# Mutating a nanobody against a NIPSNAP domain

A glycine in one of the target's helices leaves a patch with no side chain, in a site otherwise rich in aromatic rings. The target is a NIPSNAP domain-containing protein from Lophotrochozoa, possibly just one domain of it, and the binder is a 113-residue nanobody. All structures and outcomes here are predictions from a model, untested at the bench.

Target: MLRSRRNQILMSFNFWPQIQPRSGSNIYELRSYTLRPGTLYEWGNCWAKAIKFRQTNNEPVAGFFTQIGHLYCVEHMWGYKDLQTRKETREAAWSRPGWDECVSNTVALTRHMHSSILIPTPFSPLQ

Starting nanobody: DVQLVESGGGLVQPGGSLRLSCAASESISKREAMAWYRQGPGEQRELVAVIITEEIAAYADSVKGRFTISRDNAKNMVYLLMSNLRPEDTAVYYCNRENKDPWGQGTQVTVSS

Structure prediction before any mutation:
């Protein structure tokens, strides 16, 4: 089941690549995180470094957050040719020195993580 | 209580620029995110930009590429540089610490030809 979202303004991070249309038969992954209160500063510092480990296959699509009261929810969208490419890309990242630390540090700052694989509709600018 | 005083608003033509300032009455932790919000006539207050660290920020889609938030922790200041202003940017602008009470009086920005 896809995670429900309110129609709130999404905030785009300055360190994330600008969203670009894509063509082909790509699949996408939406990863959602609810941050612990007061951790946005540490999360931002961690992820600004961490994204450098995840650019080998043009996989970063977008990074956003929203604010609901005092809570921050962060969403990352990733793009891959197919599920095999996703597996290989993620396994390659885990083999790089430093990625384990980035993941460990960010997990400690989150309450909940969720991942969904998305297939574009015919009208999506992301194909 | 930390008091936040917004300034720098005014009347500007479309395509113009303004720099908003937010002065805090007390030191604010560098670990606390600071933000600019705006409220148009008859509208709810909405988040416009957040400065998470001195270099890491996030922006609403409607202002991305036109607005730049920054902070100077040594001076207890937060800024919003607004470029290429549009009539829909007309609002009262507020700075705040992660959407916490109390709010300042805000500073009016009016974009009109």
């Amino acid at each position: 089941m896809l995670r429900s979202r309110r129609n709130q303004i999404l905030m785009s991070f300055n360190f994330w690549p600008q969203i670009q249309p894509r063509s082909g038969s790509n699949i996408y992954e939406l990863r959602s995180y609810t941050l612990r209160p007061g951790t946005l500063y540490e999360w931002g510092n961690c992820w600004a470094k961490a994204i450098k480990f995840r650019q080998t296959n043009n996989e970063p699509v977008a990074g956003f957050f929203t604010q609901i009261g005092h809570l921050y929810c962060v969403e990352h969208m990733w793009g891959y040719k197919d599920l095999q490419t996703r597996k290989e890309t993620r396994e390659a990242a885990w083999s790089r020195p430093g990625w384990d630390e980035c993941v460990s540090n960010t997990v400690a700052l989150t309450r909940h993580m969720h991942s969904s694989i998305l297939i574009p509709t015919p009208f999506s600018p992301l194909q | 209580d930390v008091q936040l005083v917004e300034s720098g608003g005014g009347l500007v033509q479309p395509g113009g620029s303004l720099r908003l300032s937010c002065a805090a009455s007390e030191s604010i932790s560098k670990r606390e995110a600071m933000a600019w919000y705006r409220q148009g006539p008859g509208e709810q207050r909405e988040l416009v930009a957040v400065i998470i660290t001195e270099e890491i920020a996030a922006y609403a889609d409607s202002v991305k590429g036109r607005f730049t938030i920054s902070r100077d922790n040594a001076k207890n200041m937060v800024y919003l540089l607004m470029s290429n202003l549009r009539p829909e940017d007309t609002a009262v602008y507020y700075c705040n610490r992660e959407n916490k009470d109390p709010w300042g009086q805000g500073t009016q920005v009016t974009v009109s030809s």

Numbering is sequential along each chain, not by an antibody scheme. That glycine is target G44, on a helical face with L40, Y41, N45 and A48. Nearby strands carry M11, S12, F13, F65, Q67 and Y72, and a loop carries N14 and F15.

The nanobody's CDR2 initially spans both regions, with its backbone hydrogen-bonded to target S12 and N14. CDR1 reaches target Y41 and E42, and CDR3 reaches Q67 and Y72. Each variant is made from the running best and compared with it.

## T53V/E55T/A58M

T53V/E55T/A58M ranks far worse than the start. The model cannot place this variant reliably, so only the old contacts guide us. Binder T53 touches target Y41, E55 makes a backbone hydrogen bond with target N14, and A58 nestles against target M11, F13 and F65. Methionine may be too long for that space.

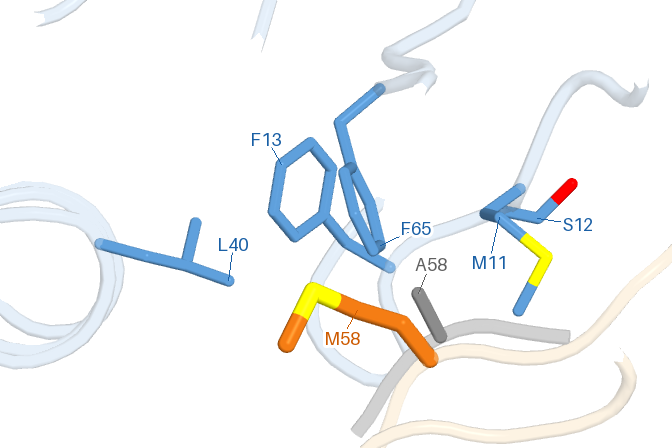
A58M beside target M11, F13 and F65, with the old side chain gray, the new one orange and target residues blue. Throughout, dashed lines are the polar contacts of just the one model drawn; a bond that most other predictions lack is treated as absent in the text.

## I56D/Y59N

With I56D/Y59N, predicted affinity falls sharply, and no dependable pose emerges. Binder I56 lies against target F15, G44 and A48, a nonpolar patch where burying aspartate's charge would probably be costly. Binder Y59 bonds to target S12 through its backbone, which asparagine could in principle still do.

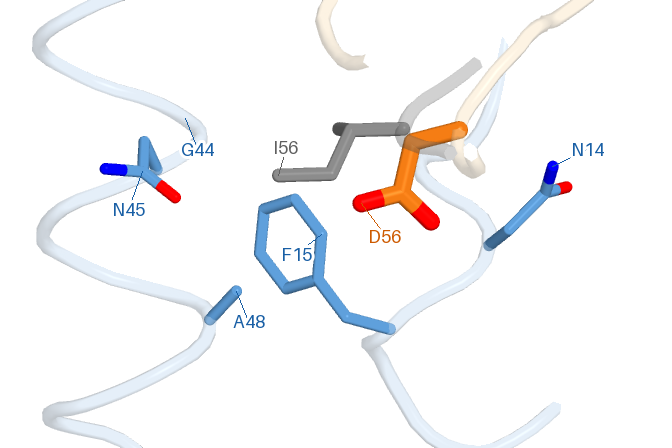
I56D near target F15, G44 and A48.

## A33Y/A57T

The predicted effect of A33Y/A57T is positive, and it becomes the running best. Binder A33 only grazes target L40, whereas tyrosine reaches L40, F65 and Y72 and hydrogen-bonds to Q67. Binder T57 keeps the backbone bonds to target N14 and adds a side-chain bond. Either mutation could outweigh the lost contacts of binder R31 with target Y41 and binder A58 with target F65.

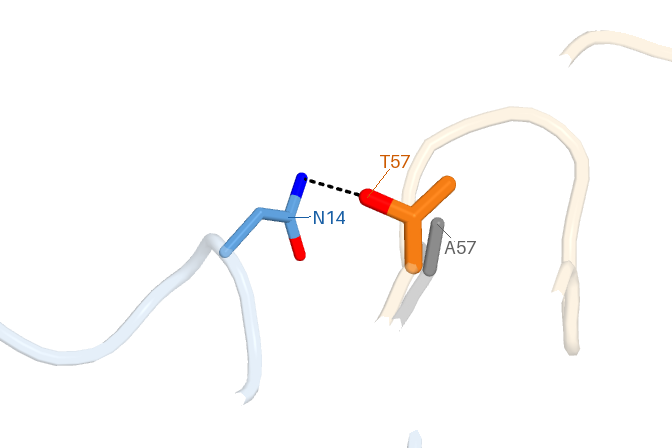
A57T beside target N14.

## Y33H/V50R/Y59L

Y33H/V50R/Y59L is much less likely to bind, by the model, which finds no convincing placement. Histidine replaces the binder tyrosine that spans target L40, F65 and Y72. Arginine puts a long, charged side chain where binder V50 meets target F65, plausibly a poor match for that hydrophobic surface.

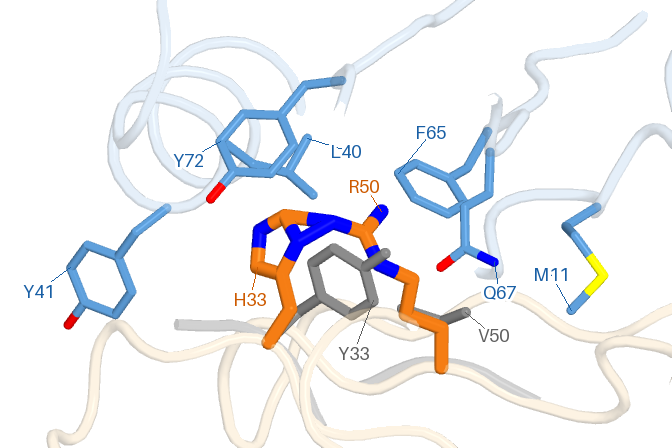
Y33H and V50R, laid onto the earlier design's pose, near target L40, F65, Q67 and Y72.

## R31K/E55D/Y59F

Predicted affinity rises with R31K/E55D/Y59F, and all three mutations are carried forward. Binder K31 keeps the salt bridge to target E42 and trades a hydrogen bond to the target's G38 backbone for contact with Y41. Binder D55 and F59 retain their backbone bonds to target N14 and S12. The new ring contact may help, but these conservative changes cannot be separated.

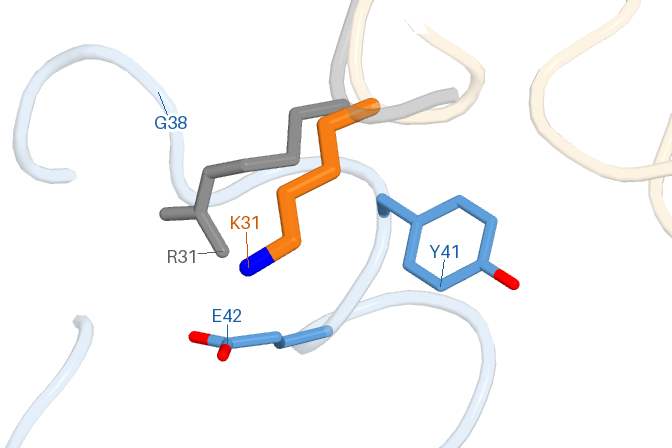
R31K with target G38, Y41 and E42.

## I52F/I56V/A58L

I52F/I56V/A58L has a strongly negative predicted effect and leaves the pose uncertain. Binder I52, against target F13 and L40, grows larger, as does A58, against target M11 and F13. Binder I56 shrinks over the target's G44 patch. All remain hydrophobic, which suggests that shape matters as well as chemistry.

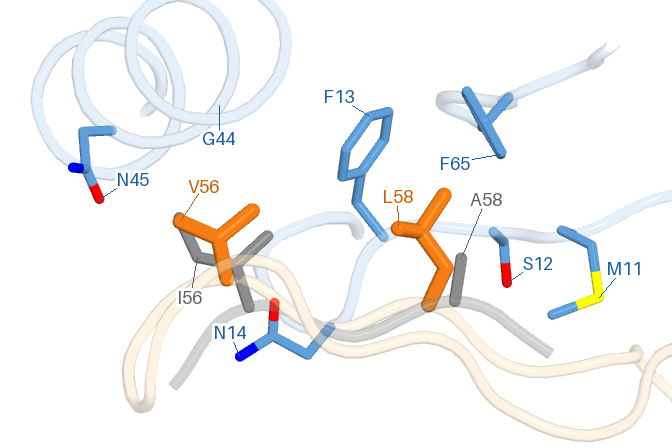
I56V and A58L near target M11, F13, G44 and F65.

## A58S/F59Y

A58S/F59Y ranks far below the running best. Binder S58 still touches target M11 and F13 and gains hydrogen bonds to the M11 and S12 backbone. Binder Y59 keeps its bond to target S12, while framework Y37 loses contact with target Q67. These contacts do not explain so large a drop, and they show that added hydrogen bonds need not improve a design.

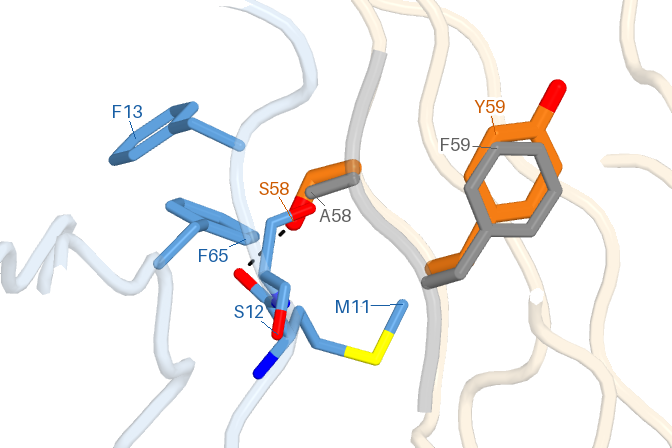
A58S and F59Y beside target M11, S12 and F13.

## V50I/T53L/I56F

Predicted affinity drops steeply for V50I/T53L/I56F, which the model cannot dock with confidence. Each binder side chain grows: position 50 against target F65, 53 against target Y41, and 56 against target F15, G44 and A48. The combined bulk may keep CDR2 from seating.

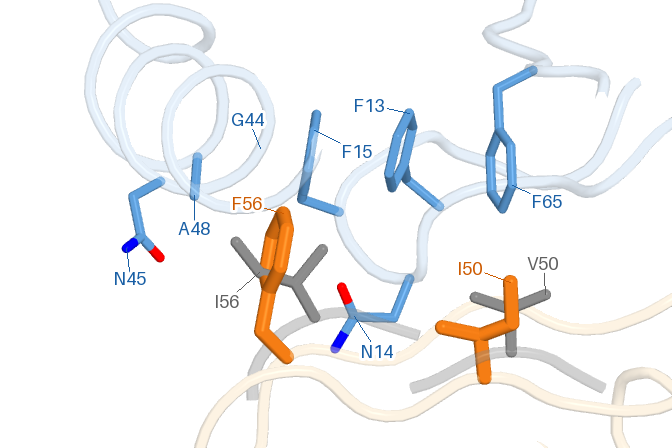
I56F and V50I near target F15, G44, A48 and F65.

## Y33K/I56W/N99H

By the model, Y33K/I56W/N99H is far less likely to bind, and its position is unresolved. Lysine brings charge to where binder Y33 meets target L40 and F65, and histidine replaces binder N99 beside target Q67. Tryptophan at binder position 56 may overfill the space above target G44.

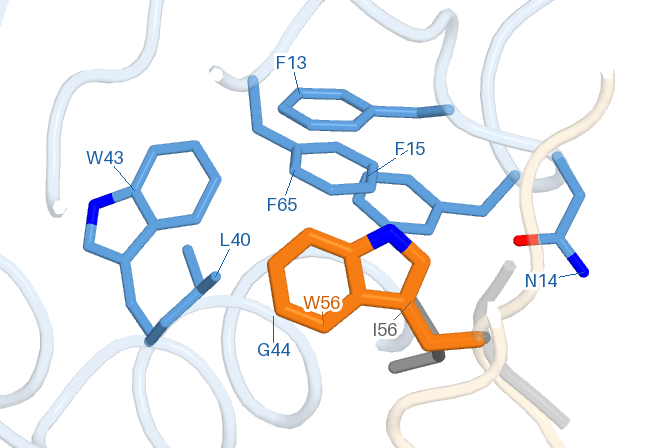
I56W near target F13, F15, W43 and G44.

## K31M/V50W/F59L

K31M/V50W/F59L ranks worse. Binder M31 has no lasting target contact, so the salt bridge to target E42 is gone, while binder L59 keeps the backbone bond to target S12. Binder W50 spreads across target F13, L40 and F65, but binder Y33 loses L40 and F65. The tryptophan seems to take over its neighbor's surface more than it adds to the interface.

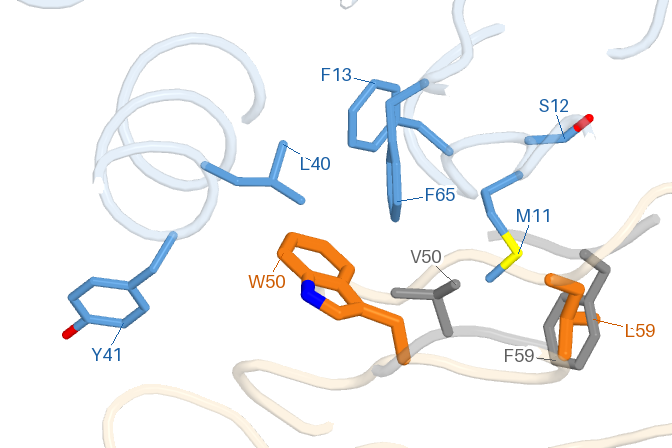
V50W and F59L with target S12, F13, L40 and F65.

## I52V/I56P/A58L

For I52V/I56P/A58L, the predicted effect is heavily negative, with no trustworthy pose. Valine shortens the binder's reach toward target F13 and L40, and leucine may crowd target M11 and F13. Proline at binder position 56 could also distort the backbone between D55 and T57, both bonded to target N14.

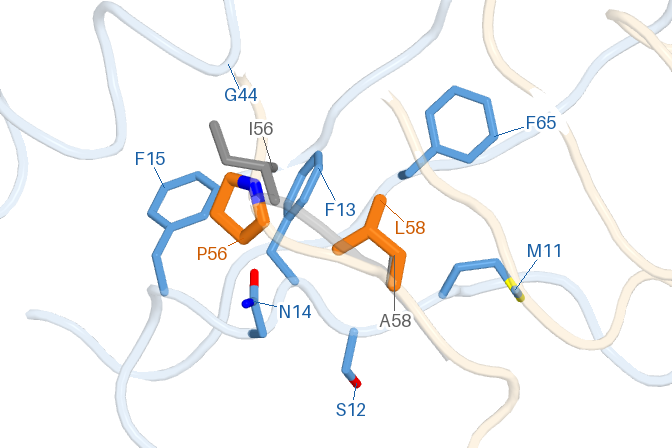
I56P and A58L, laid onto the earlier design's pose, near target M11, F13, N14 and G44.

## K30L/I52A/T57N

K30L/I52A/T57N brings a large fall in predicted affinity, and the model settles on no arrangement. Binder K30 touches target Y41 in the running best, and T57 holds target N14 through backbone bonds. Cutting binder I52 back to alanine would remove much of the hydrophobic surface facing target F13 and L40, a possible cause.

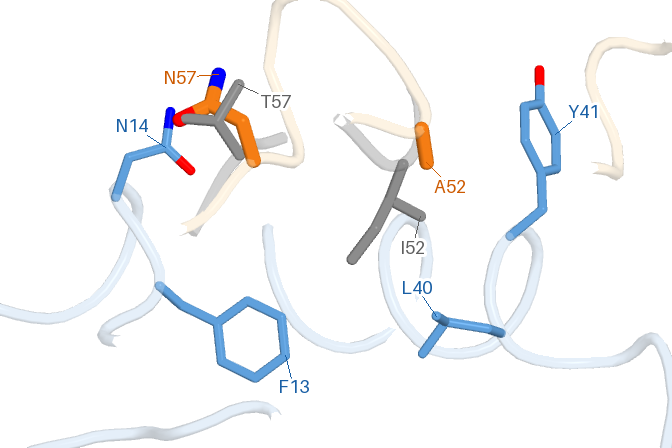
T57N and I52A, laid onto the earlier design's pose, near target F13, N14 and L40.

## Y33E/A58P/F59L

The Y33E/A58P/F59L variant ranks much worse and cannot be placed reliably. Glutamate at binder position 33 would bring charge near target L40 and F65. Proline at 58 restricts the binder backbone between the residues that pair with target N14 and S12. Either could be disruptive, while L59 has already proved compatible with the S12 bond.

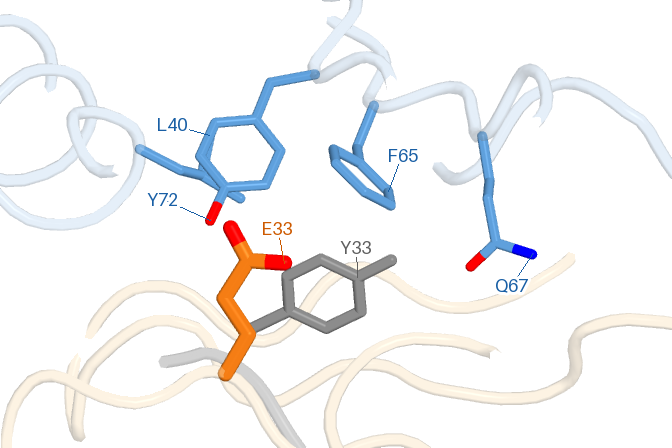
Y33E, laid onto the earlier design's pose, near target L40, F65, Q67 and Y72.

## K30N/Y33I

K30N/Y33I is less likely to bind, by the model. Binder N30 only brushes target Y41. Binder I33 touches target L40 and Y41 but gives up F65, Q67 and Y72. Binder Y37, E98 and N99 also lose contacts with target Q67 or Y72, and new CDR2 contacts apparently do not compensate.

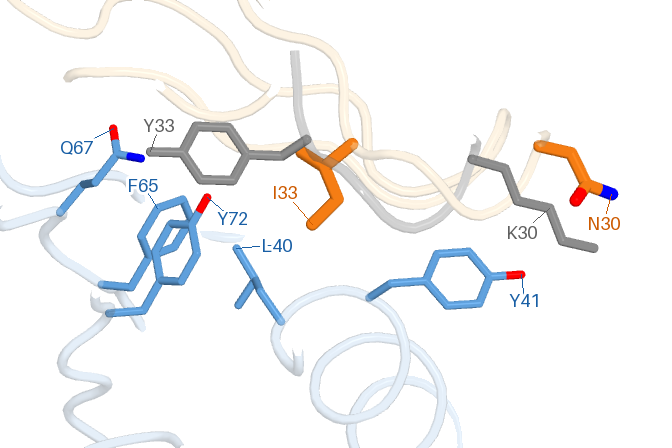
Y33I and K30N with target L40, Y41, F65, Q67 and Y72.

## K30R/E98G/N99T

Predicted affinity falls with K30R/E98G/N99T. Binder R30 hydrogen-bonds to target Y41, but CDR3 largely lets go. Glycine cannot replace binder E98's hydrogen bond and packing with target Y72, and binder T99 loses the contact with target Q67. The weakened CDR3 grip is a reasonable explanation, though it is not isolated.

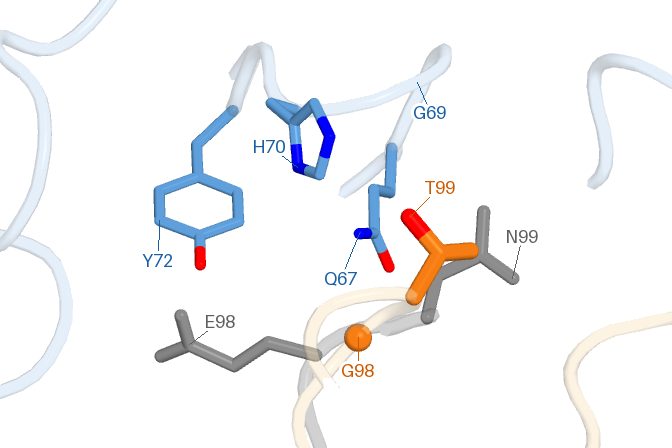
N99T and E98G near target Q67, G69, H70 and Y72.

## K30Y/I52V/A58V

K30Y/I52V/A58V ranks far worse. Binder Y30 stays on target Y41, and binder V52 exchanges target F13 for Y41. Binder V58 adds target S12 and F65 to its contacts, yet binder Y37 and E98 lose packing against target Q67 and Y72. Extra bulk at 58 may shift the nanobody enough to loosen that side.

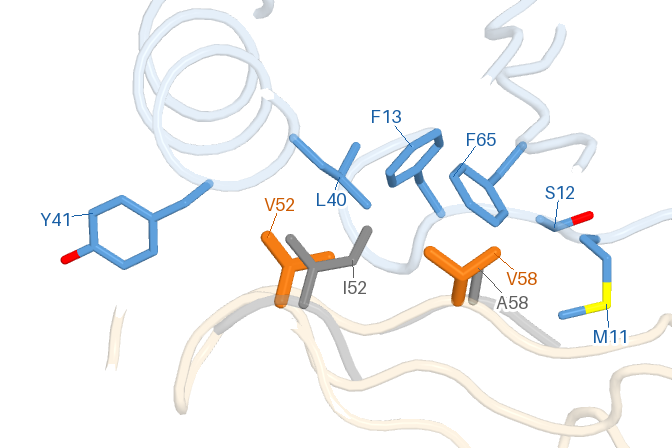
A58V and I52V with target M11, F13, L40, Y41 and F65.

## K31E/Y33A/T53S

The predicted effect of K31E/Y33A/T53S is positive, making it the new running best. Binder E31 still touches target Y41 but forfeits the salt bridge to E42. Binder A33 meets only target Y41, and binder S53 makes no steady contact.

Elsewhere, binder K30 swaps packing for a backbone hydrogen bond with target Y41, binder V50 gains target L40, and binder I52 gains Y41. Smaller side chains may let the loops settle differently against the helix, although the contacts do not fully explain the gain. Neither the salt bridge nor the tyrosine at 33 is essential in this combination.

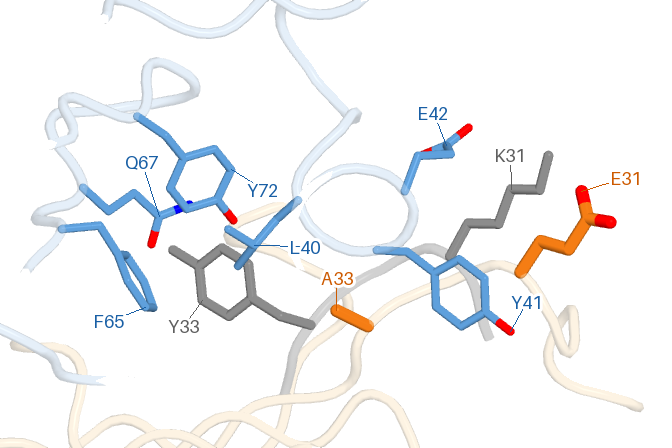
Y33A and K31E with target L40, Y41, E42 and F65.

## I56T/T57Q/F59G

With I56T/T57Q/F59G, the model rates binding much less likely and offers no firm pose. Binder I56 now lies against target F13, F15, N45 and A48, where threonine would supply less nonpolar surface. The other mutations alter binder residues paired with target N14 and S12, and glycine may make that stretch too flexible.

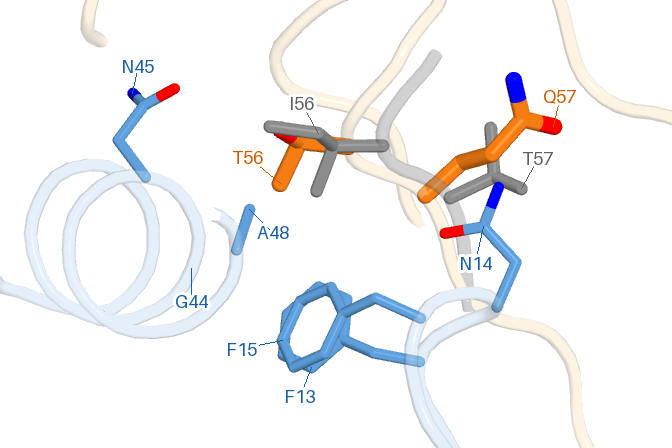
I56T and T57Q, laid onto the earlier design's pose, near target F13, N14, F15 and A48.

## A33F/I56N

A33F/I56N lowers predicted affinity greatly and leaves the placement in doubt. Phenylalanine adds bulk where binder A33 meets target Y41, and asparagine puts a polar amide against target F13, F15 and A48. Since an aromatic residue at 33 has been accommodated before, the loss of binder I56 is the likelier cause.

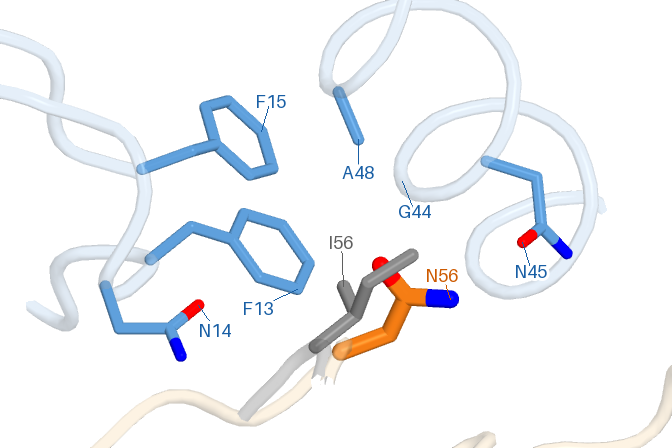
I56N, laid onto the earlier design's pose, near target F13, F15, N45 and A48.

## What this target wants from a binder

The best design overall comes from the K31E/Y33A/T53S variant. It differs from the start by R31E/T53S/E55D/A57T/Y59F, ranks far better, and has a confidently predicted interface.

Final nanobody: DVQLVESGGGLVQPGGSLRLSCAASESISKEEAMAWYRQGPGEQRELVAVIISEDITAFADSVKGRFTISRDNAKNMVYLLMSNLRPEDTAVYYCNRENKDPWGQGTQVTVSS

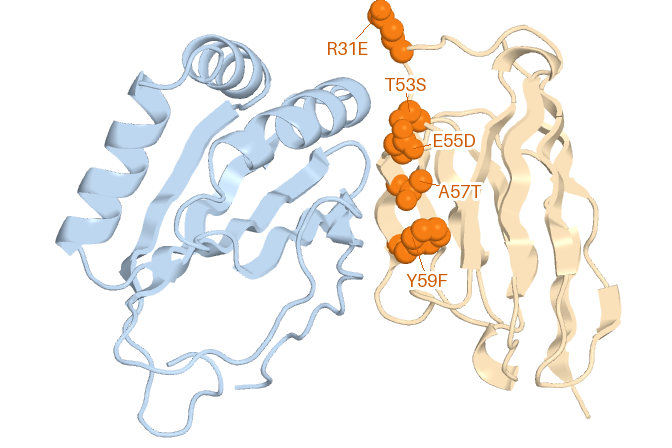
The whole final complex, with the target pale blue, the binder pale orange and side chains that differ from the start as orange spheres.

The predictions favor a closely fitted CDR2. Its backbone bonds to target N14 through binder D55 and T57, and to target S12 through F59. Its nonpolar side chains are V50 against target L40, I52 against target F13, Y41 and G44, I56 against target F13, F15, N45 and A48, and the small A58 against target F13 and F65. Every variant that changes 52, 56 or 58 ranks far worse, though always alongside other mutations.

Around this core, the model favors CDR1 contact with target Y41, with latitude in charge at binder position 31 and in size at 33. It also favors polar partners at the far edge: binder Y37 for target Q67, E98 for Y72, and N99 for the G69 and H70 loop.

The predictions argue against charge or extra bulk in the hydrophobic core, proline or glycine in the paired stretch of CDR2, and trimming away CDR3's polar contacts.